Target, an XRE family transcriptional regulator from Bacilli: MRLGALLQACRIKSGMSQEDLAAQMNRSQTCISKYENNRKPPDIFTFMEWFKQTNTQEIGMMLTQQMMSGMDIGAIVQSLMPIVGGFGWWFFL

Starting design, a 92-residue minibinder: SKEEEEELKEVEKKIEANVKAIAELFKEIDELLDEMGMDDLRAKIKALKKEVEKEVKKAKTPEDKKKLAKGLKRGVGHLRIILILLEIAIDN

Structure prediction before any mutation:
Amino acid sequence: MRLGALLQACRIKSGMSQEDLAAQMNRSQTCISKYENNRKPPDIFTFMEWFKQTNTQEIGMMLTQQMMSGMDIGAIVQSLMPIVGGFGWWFFL
Amino acid sequence: SKEEEEELKEVEKKIEANVKAIAELFKEIDELLDEMGMDDLRAKIKALKKEVEKEVKKAKTPEDKKKLAKGLKRGVGHLRIILILLEIAIDN
């Protein structure tokens, strides 16, 4: 449901195609597509590797925190503030 | 050349689609923050929206527009992450 959409959003944020991520994870594009469409649940190692390869490790940390105590809404929104610099930084050059 | 014109039209189509997607994402995020009573955070979202609009207006050359299209797509991904995390937080 939401997990596949979240994994896809992380890949899109990183600027990677499904083929790019498949290559980085030593998987097929079809395998990546199945994860993103909730056709196949990732195991814990695939889950962690996804965040590493898409450079979104903070998202994995936030999800782990939710399992323990619930998510900090302020922290979620504050992650948008690096986007302002990230938007300007990475798409003007 | 005609090939360059067709490529630019495709890039501009992508820009238009991503600008619309980003506007919808900002609206959805704002609505969730309003529901949560997070007025300070809503102000930050509005400031970010203005920065994106400013960057869209600054893109003039075909090369600027190609870079903008890529940046907007990455921005769609980032905003989707935030929206999904907020939805999860509300449900819990």
């Amino acid at each position: 449901m939401r997990l596949g959409a979240l994994l896809q959003a992380c890949r899109i944020k990183s600027g990677m195609s499904q083929e790019d991520l498949a290559a980085q994870m030593n998987r097929s594009q079809t395998c990546i597509s199945k994860y993103e469409n909730n056709r196949k649940p990732p195991d814990i190692f695939t889950f962690m590797e996804w965040f590493k390869q898409t450079n979104t490790q903070e998202i994995g940390m936030m999800l782990t925190q939710q399992m323990m105590s619930g998510m900090d809404i302020g922290a979620i929104v504050q992650s948008l503030m690096p986007i302002v610099g990230g938007f300007g930084w990475w798409f003007f050059l | 050349s005609k090939e360059e014109e067709e490529e630019l039209k495709e890039v501009e189509k992508k820009i238009e689609a991503n600008v619309k997607a980003i506007a919808e994402l900002f609206k959805e995020i704002d609505e969730l923050l309003d529901e949560m009573g997070m007025d300070d955070l809503r102000a930050k979202i509005k400031a970010l929206k203005k920065e994106v609009e400013k960057e869209v207006k600054k893109a003039k050359t075909p090369e600027d527009k190609k870079k903008l299209a890529k940046g907007l797509k990455r921005g769609v991904g980032h905003l989707r992450i935030i929206l999904i995390l907020l939805e999860i937080a509300i449900d819990n």

The site combines the target's N-terminal helix, hydrophobic helical residues including I59, M62 and I76, and an aromatic-rich tail. Binder helix 3 lays I81, I84 and L85 against the target helices, while its E87 and D91 form salt bridges with target R2. Binder helix 2 reaches toward the tail.

All structures and binding outcomes here are computed, not measured. Each trial edits the best design so far, called the reference.

Problem 1. Evaluate I to L at position 22, L to V at 41 and G to A at 71: is predicted binding better, worse or equivalent?

Solution. Worse. Binder position 22 makes no steady contact either way. V41 and A71 settle against target V77 and F92 respectively, but the binder shifts, and its E55 and L68 lose target F91. Local gains may carry costs elsewhere.

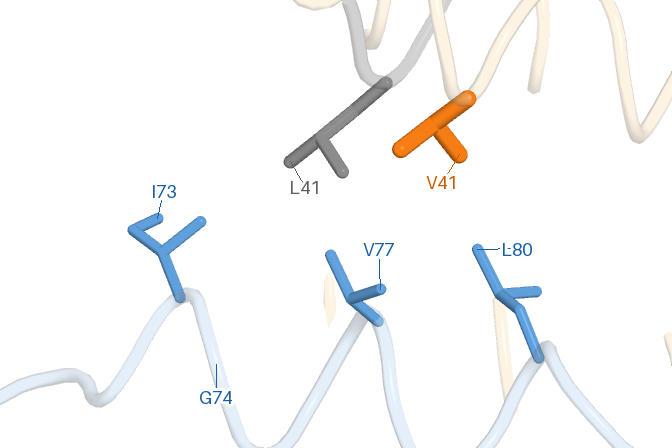
L to V at 41, old side chain gray and new orange, with target I73, G74, V77 and L80 in blue. Only one of the repeated predictions is pictured each time, with dashes for its possible hydrogen bonds; only those that persist from model to model count as bonds in the text.

Problem 2. Up, down or flat: predicted binding after E to W at position 51, K to R at 73 and I to Y at 81?

Solution. Sharply down, with no reliable binding pose. Of these binder positions, only I81 is well packed in the reference, against target L6, A9, C10, K13 and I59. Tyrosine may be too bulky there, though it is not tested alone.

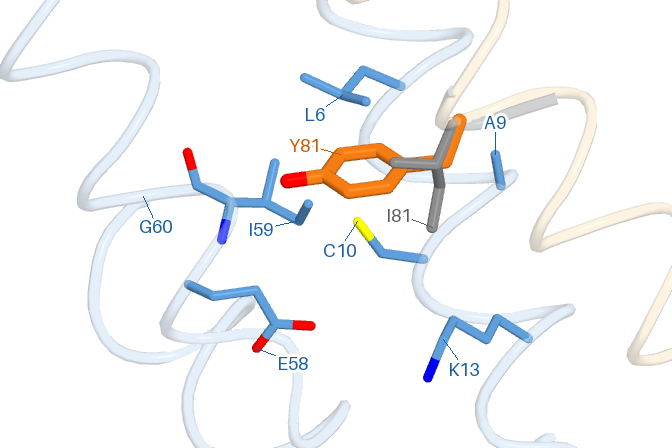
I to Y at 81, overlaid on the reference pose, with target L6, A9, C10 and I59.

Problem 3. Is the binder predicted to weaken with L to M at position 33, H to D at 78 and R to Q at 80?

Solution. Yes, greatly, and its placement becomes uncertain. In the reference, binder H78 rests on target K13 and I83, binder R80 only grazes the target, and L33 has no steady contact. Partly burying a charged aspartate could be costly.

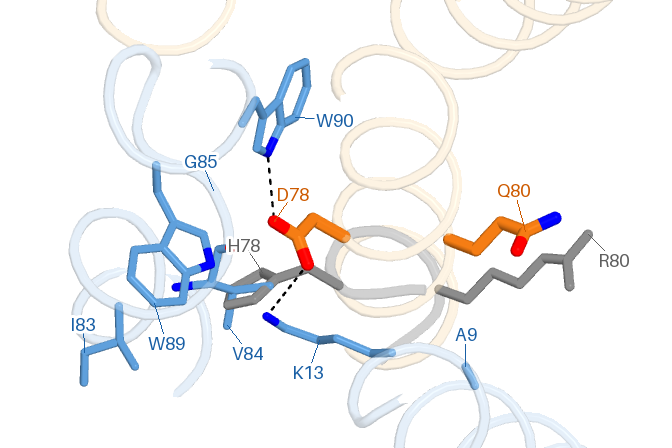
H to D at 78 and R to Q at 80, with target A9, K13 and I83.

Problem 4. Evaluate M to K at position 38, E to L at 55 and G to W at 71: is predicted binding better, worse or equivalent?

Solution. Worse. Binder L55 keeps target F91 and, like W71, gains target F87, while K38 brushes target I73. However, the pose moves, separating binder K44 from target M81 and binder L68 from target F91. Added hydrophobic surface does not guarantee a better fit.

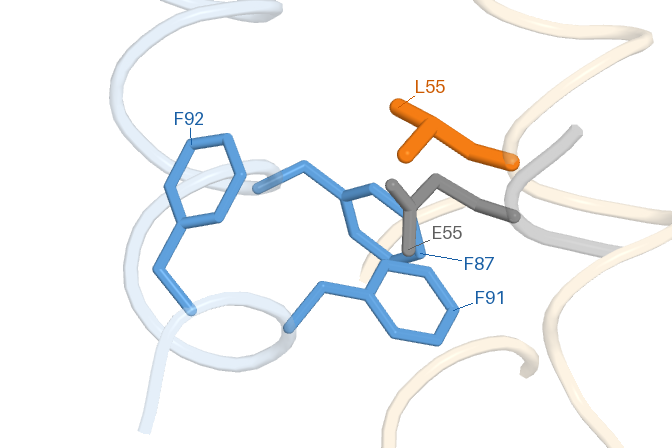
E to L at 55, with target F87, F91 and F92.

Problem 5. Up, down or flat: predicted binding after K to R at position 73 and R to K at 74?

Solution. Flat, so the reference stays. Binder R73 sits more firmly on target I12, while K74 keeps target K13 and G15 but loses W90. Both edits preserve positive charge, and the packing changes may cancel.

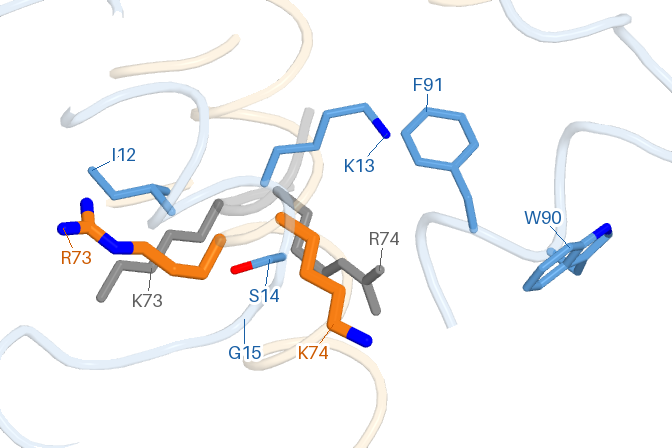
K to R at 73 and R to K at 74, with target I12, K13, G15 and W90.

Problem 6. Would L to I at position 48 and K to Y at 67 weaken predicted binding?

Solution. No, it is about equivalent, and neither edit is kept. Glancing contacts give way to packing, binder I48 against target L80 and Y67 against target L93. Binder E55 and L68 lose target F91, perhaps offsetting those gains.

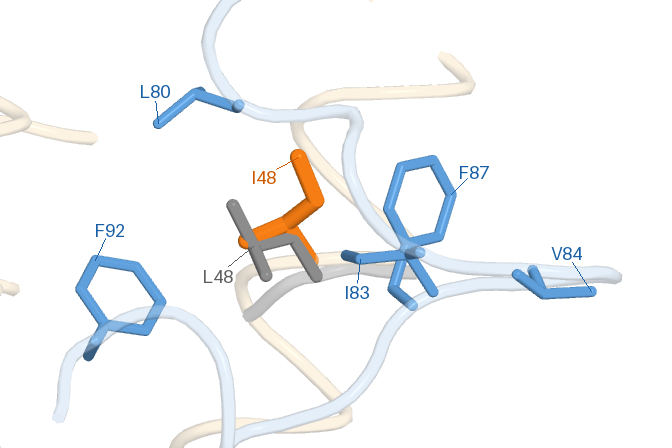
L to I at 48, with target L80, I83 and V84.

Problem 7. Evaluate R to K at position 74 and L to F at 85: is predicted binding better, worse or equivalent?

Solution. Better, and both edits carry forward. Where binder L85 meets only target M62, F85 also reaches I59, L63 and I76. The pose shifts, and binder K74 and H78 hydrogen-bond to the target backbone at L93 and L80 respectively. The ring plausibly fills the hydrophobic patch more fully, though neither edit is isolated.

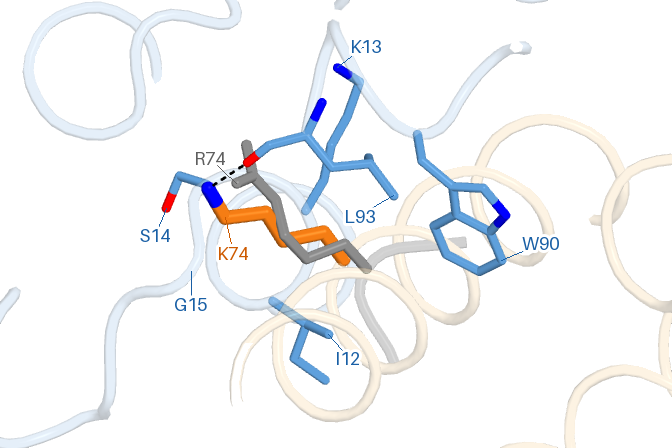
R to K at 74, with target K13, G15, W90 and L93.

Problem 8. Up, down or flat: predicted binding after G to A at position 71 and K to R at 73?

Solution. Up, and both join the reference. Binder A71 packs against target W90, which glycine only skims, and R73 retains target I12. Binder H78 gains a hydrogen bond to target K13. Alanine may also steady the helix, but its presence in trial 1 suggests context matters.

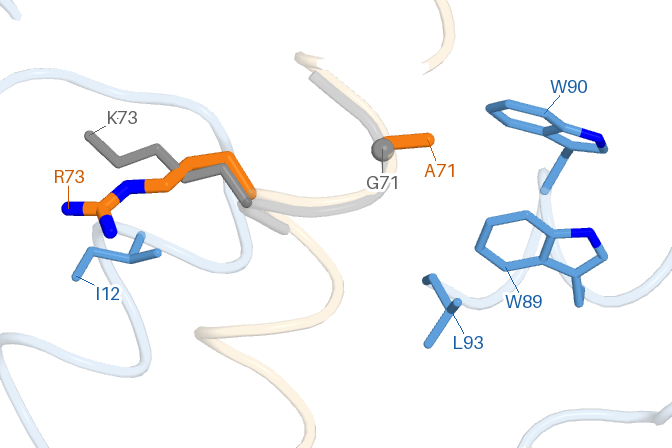
G to A at 71 and K to R at 73, with target I12 and W90.

Problem 9. Is weaker binding expected from L to Y at position 41, K to Y at 74 and F to V at 85?

Solution. Yes, far weaker, with no dependable pose. All three edits replace interface residues: binder L41 on target V77 and Q78, K74 on target K13, G15 and L93, and F85 in the hydrophobic patch. Valine may underfill that patch, and the tyrosines may crowd their neighbours.

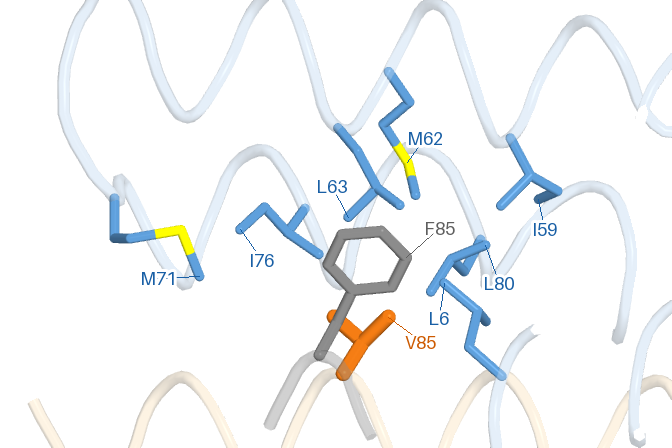
F to V at 85, with target I59, M62, L63 and I76.

Problem 10. Evaluate E to V at position 55, R to V at 73 and D to E at 91: is predicted binding better, worse or equivalent?

Solution. Worse. Binder V55 loses glutamate's hydrogen bond to target W90 and its contact with W89, while V73 hardly reaches target I12. Binder E91 preserves the salt bridge to target R2, so the short valines seem likelier causes.

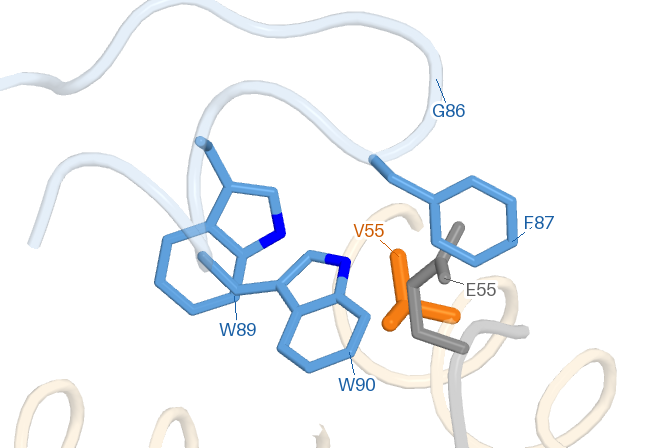
E to V at 55, with target W89 and W90.

Problem 11. Up, down or flat: predicted binding after K to Q at position 44, I to L at 45 and I to A at 90?

Solution. Up, and all three are kept. Binder Q44 preserves the hydrogen bond to target Q78 and joins position 45 against target M81. Binder position 90 still has no steady contact. Elsewhere, binder H78 gains target P82 and I82 gains target V77, suggesting better seating despite lost contacts at binder M38 and A71.

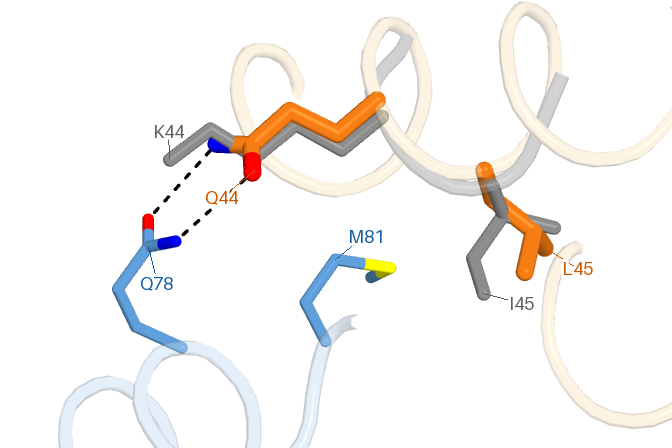
K to Q at 44 and I to L at 45, with target Q78 and M81.

Problem 12. Would I to F at position 81 and L to R at 86 weaken predicted binding?

Solution. Yes, severely, and no convincing complex emerges. Phenylalanine may overfill the space binder I81 occupies beside target L6 and I59. Arginine brings charge to where binder L86 meets the nonpolar target I73 and V77. Either could be responsible.

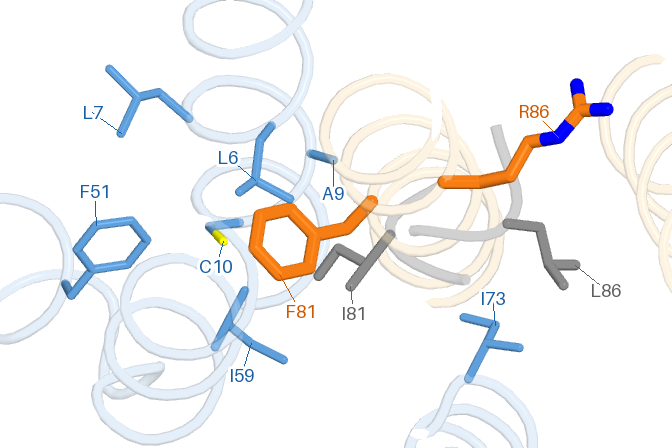
I to F at 81 and L to R at 86, overlaid on the reference pose, with target L6, I59 and I73.

Problem 13. Evaluate K to I at position 74 and H to V at 78: is predicted binding better, worse or equivalent?

Solution. Far worse, leaving the pose uncertain. Valine's side chain cannot reproduce binder H78's hydrogen bonds to target K13 and the L80 backbone. Isoleucine may lack lysine's reach across target K13, G15 and L93.

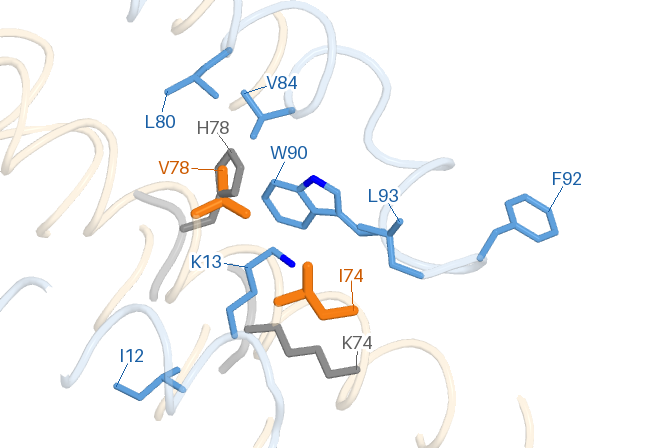
K to I at 74 and H to V at 78, with target K13, L80 and L93.

Problem 14. Up, down or flat: predicted binding after L to V at position 41, L to M at 48 and E to Y at 55?

Solution. Down. Binder V41 trades target V77 and Q78 for M81, M48 trades target V84 and F91 for W90, and Y55 trades target W89 for F91. Binder helix 3 loses contacts with target I73, V77 and P82, which new packing along the tail apparently cannot repay.

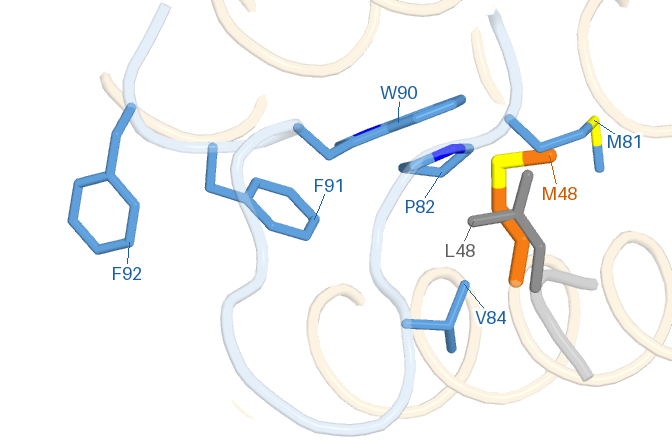
L to M at 48, with target P82, V84, W90 and F91.

Problem 15. Is the binder predicted to weaken with R to M at position 73 and F to L at 85?

Solution. Yes, greatly. Binder L85 only brushes the patch that F85 fills, and M73 scarcely meets target I12. Binder helix 2 also loses target V77 and V84. Alongside trials 7 and 9, this suggests position 85 benefits from a large ring.

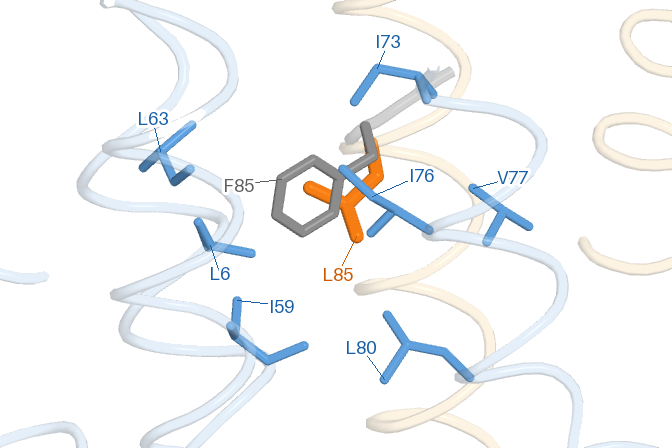
F to L at 85, with target I59, L63, I76 and L80.

Problem 16. Evaluate R to H at position 73 and R to Q at 80: is predicted binding better, worse or equivalent?

Solution. Equivalent, so the reference stands. Binder H73 maintains packing against target I12, and position 80 remains marginal beside target A9 and I12. Neither arginine seems essential, hinting that the other edits matter more in trial 3.

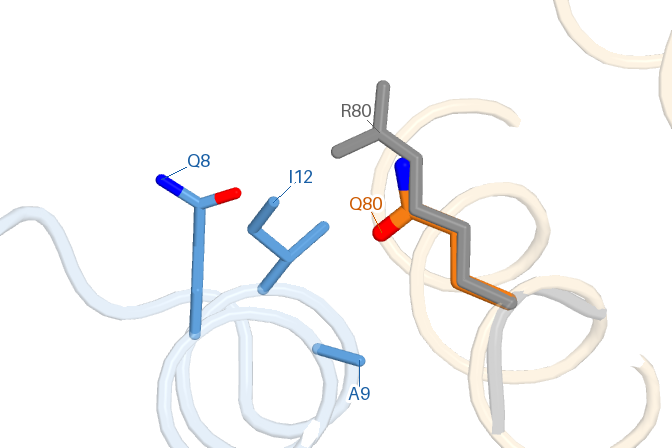
R to Q at 80, with target Q8, A9 and I12.

Problem 17. Up, down or flat: predicted binding after L to K at position 45, H to Y at 78 and I to F at 81?

Solution. Steeply down, without a trustworthy pose. Lysine puts charge where binder L45 meets target M81, tyrosine may disrupt binder H78's hydrogen bonds, and phenylalanine may crowd target L6 and I59. Their effects cannot be separated.

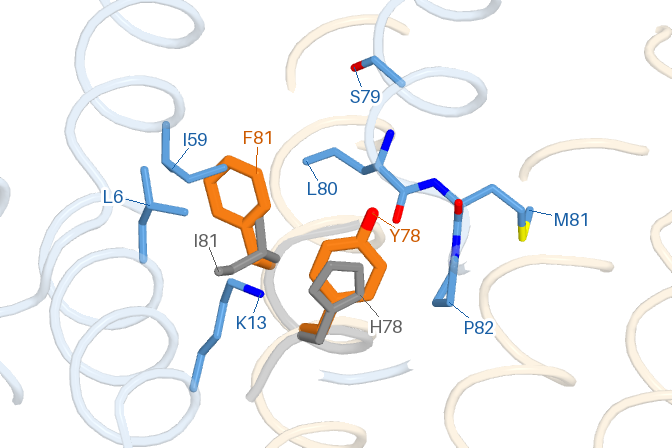
H to Y at 78 and I to F at 81, overlaid on the reference pose, with target L6, K13, I59 and L80.

Problem 18. Is weaker binding expected from L to I at position 86 and E to R at 87?

Solution. Yes, much weaker. Target R2 loses its salt bridges to binder positions 87 and 91, along with packing from binder I84. Binder I86 keeps target V77 but loses I73. Repulsion between the arginines is a plausible cause, although both edits may contribute.

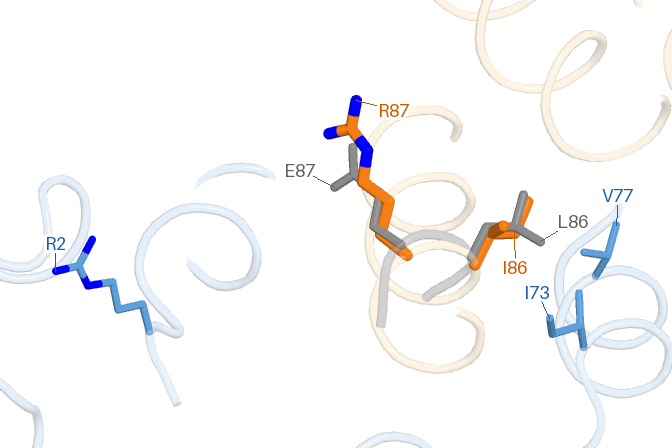
L to I at 86 and E to R at 87, with target R2, I73 and V77.

The best design, from trial 11, carries Q44, L45, A71, R73, K74, F85 and A90 and is predicted to bind far better than the start: SKEEEEELKEVEKKIEANVKAIAELFKEIDELLDEMGMDDLRAQLKALKKEVEKEVKKAKTPEDKKKLAKALRKGVGHLRIILIFLEIAADN

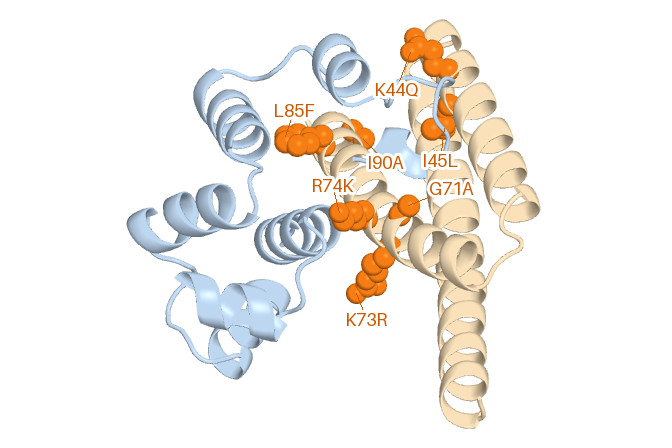
The final complex, target pale blue and binder pale orange, with side chains changed from the start as orange spheres.

The predictions favor a hydrophobic face on binder helix 3: isoleucine at 81 against target L6, A9, C10 and I59, phenylalanine at 85 against target I59, M62, L63, I76 and L80, and aliphatic support at 82, 84 and 86. Around it, they favor hydrogen-bonding histidine at 78, a long basic residue at 74, and acids at 87 and 91 facing target R2. On binder helix 2, they favor leucines at 41, 45 and 48, glutamine at 44 and glutamate at 55.

Because edits come in groups, individual preferences remain inferences. The predictions argue against aromatics at binder position 81, smaller residues at 85, replacing H78, and positive charge at 45, 86 or 87.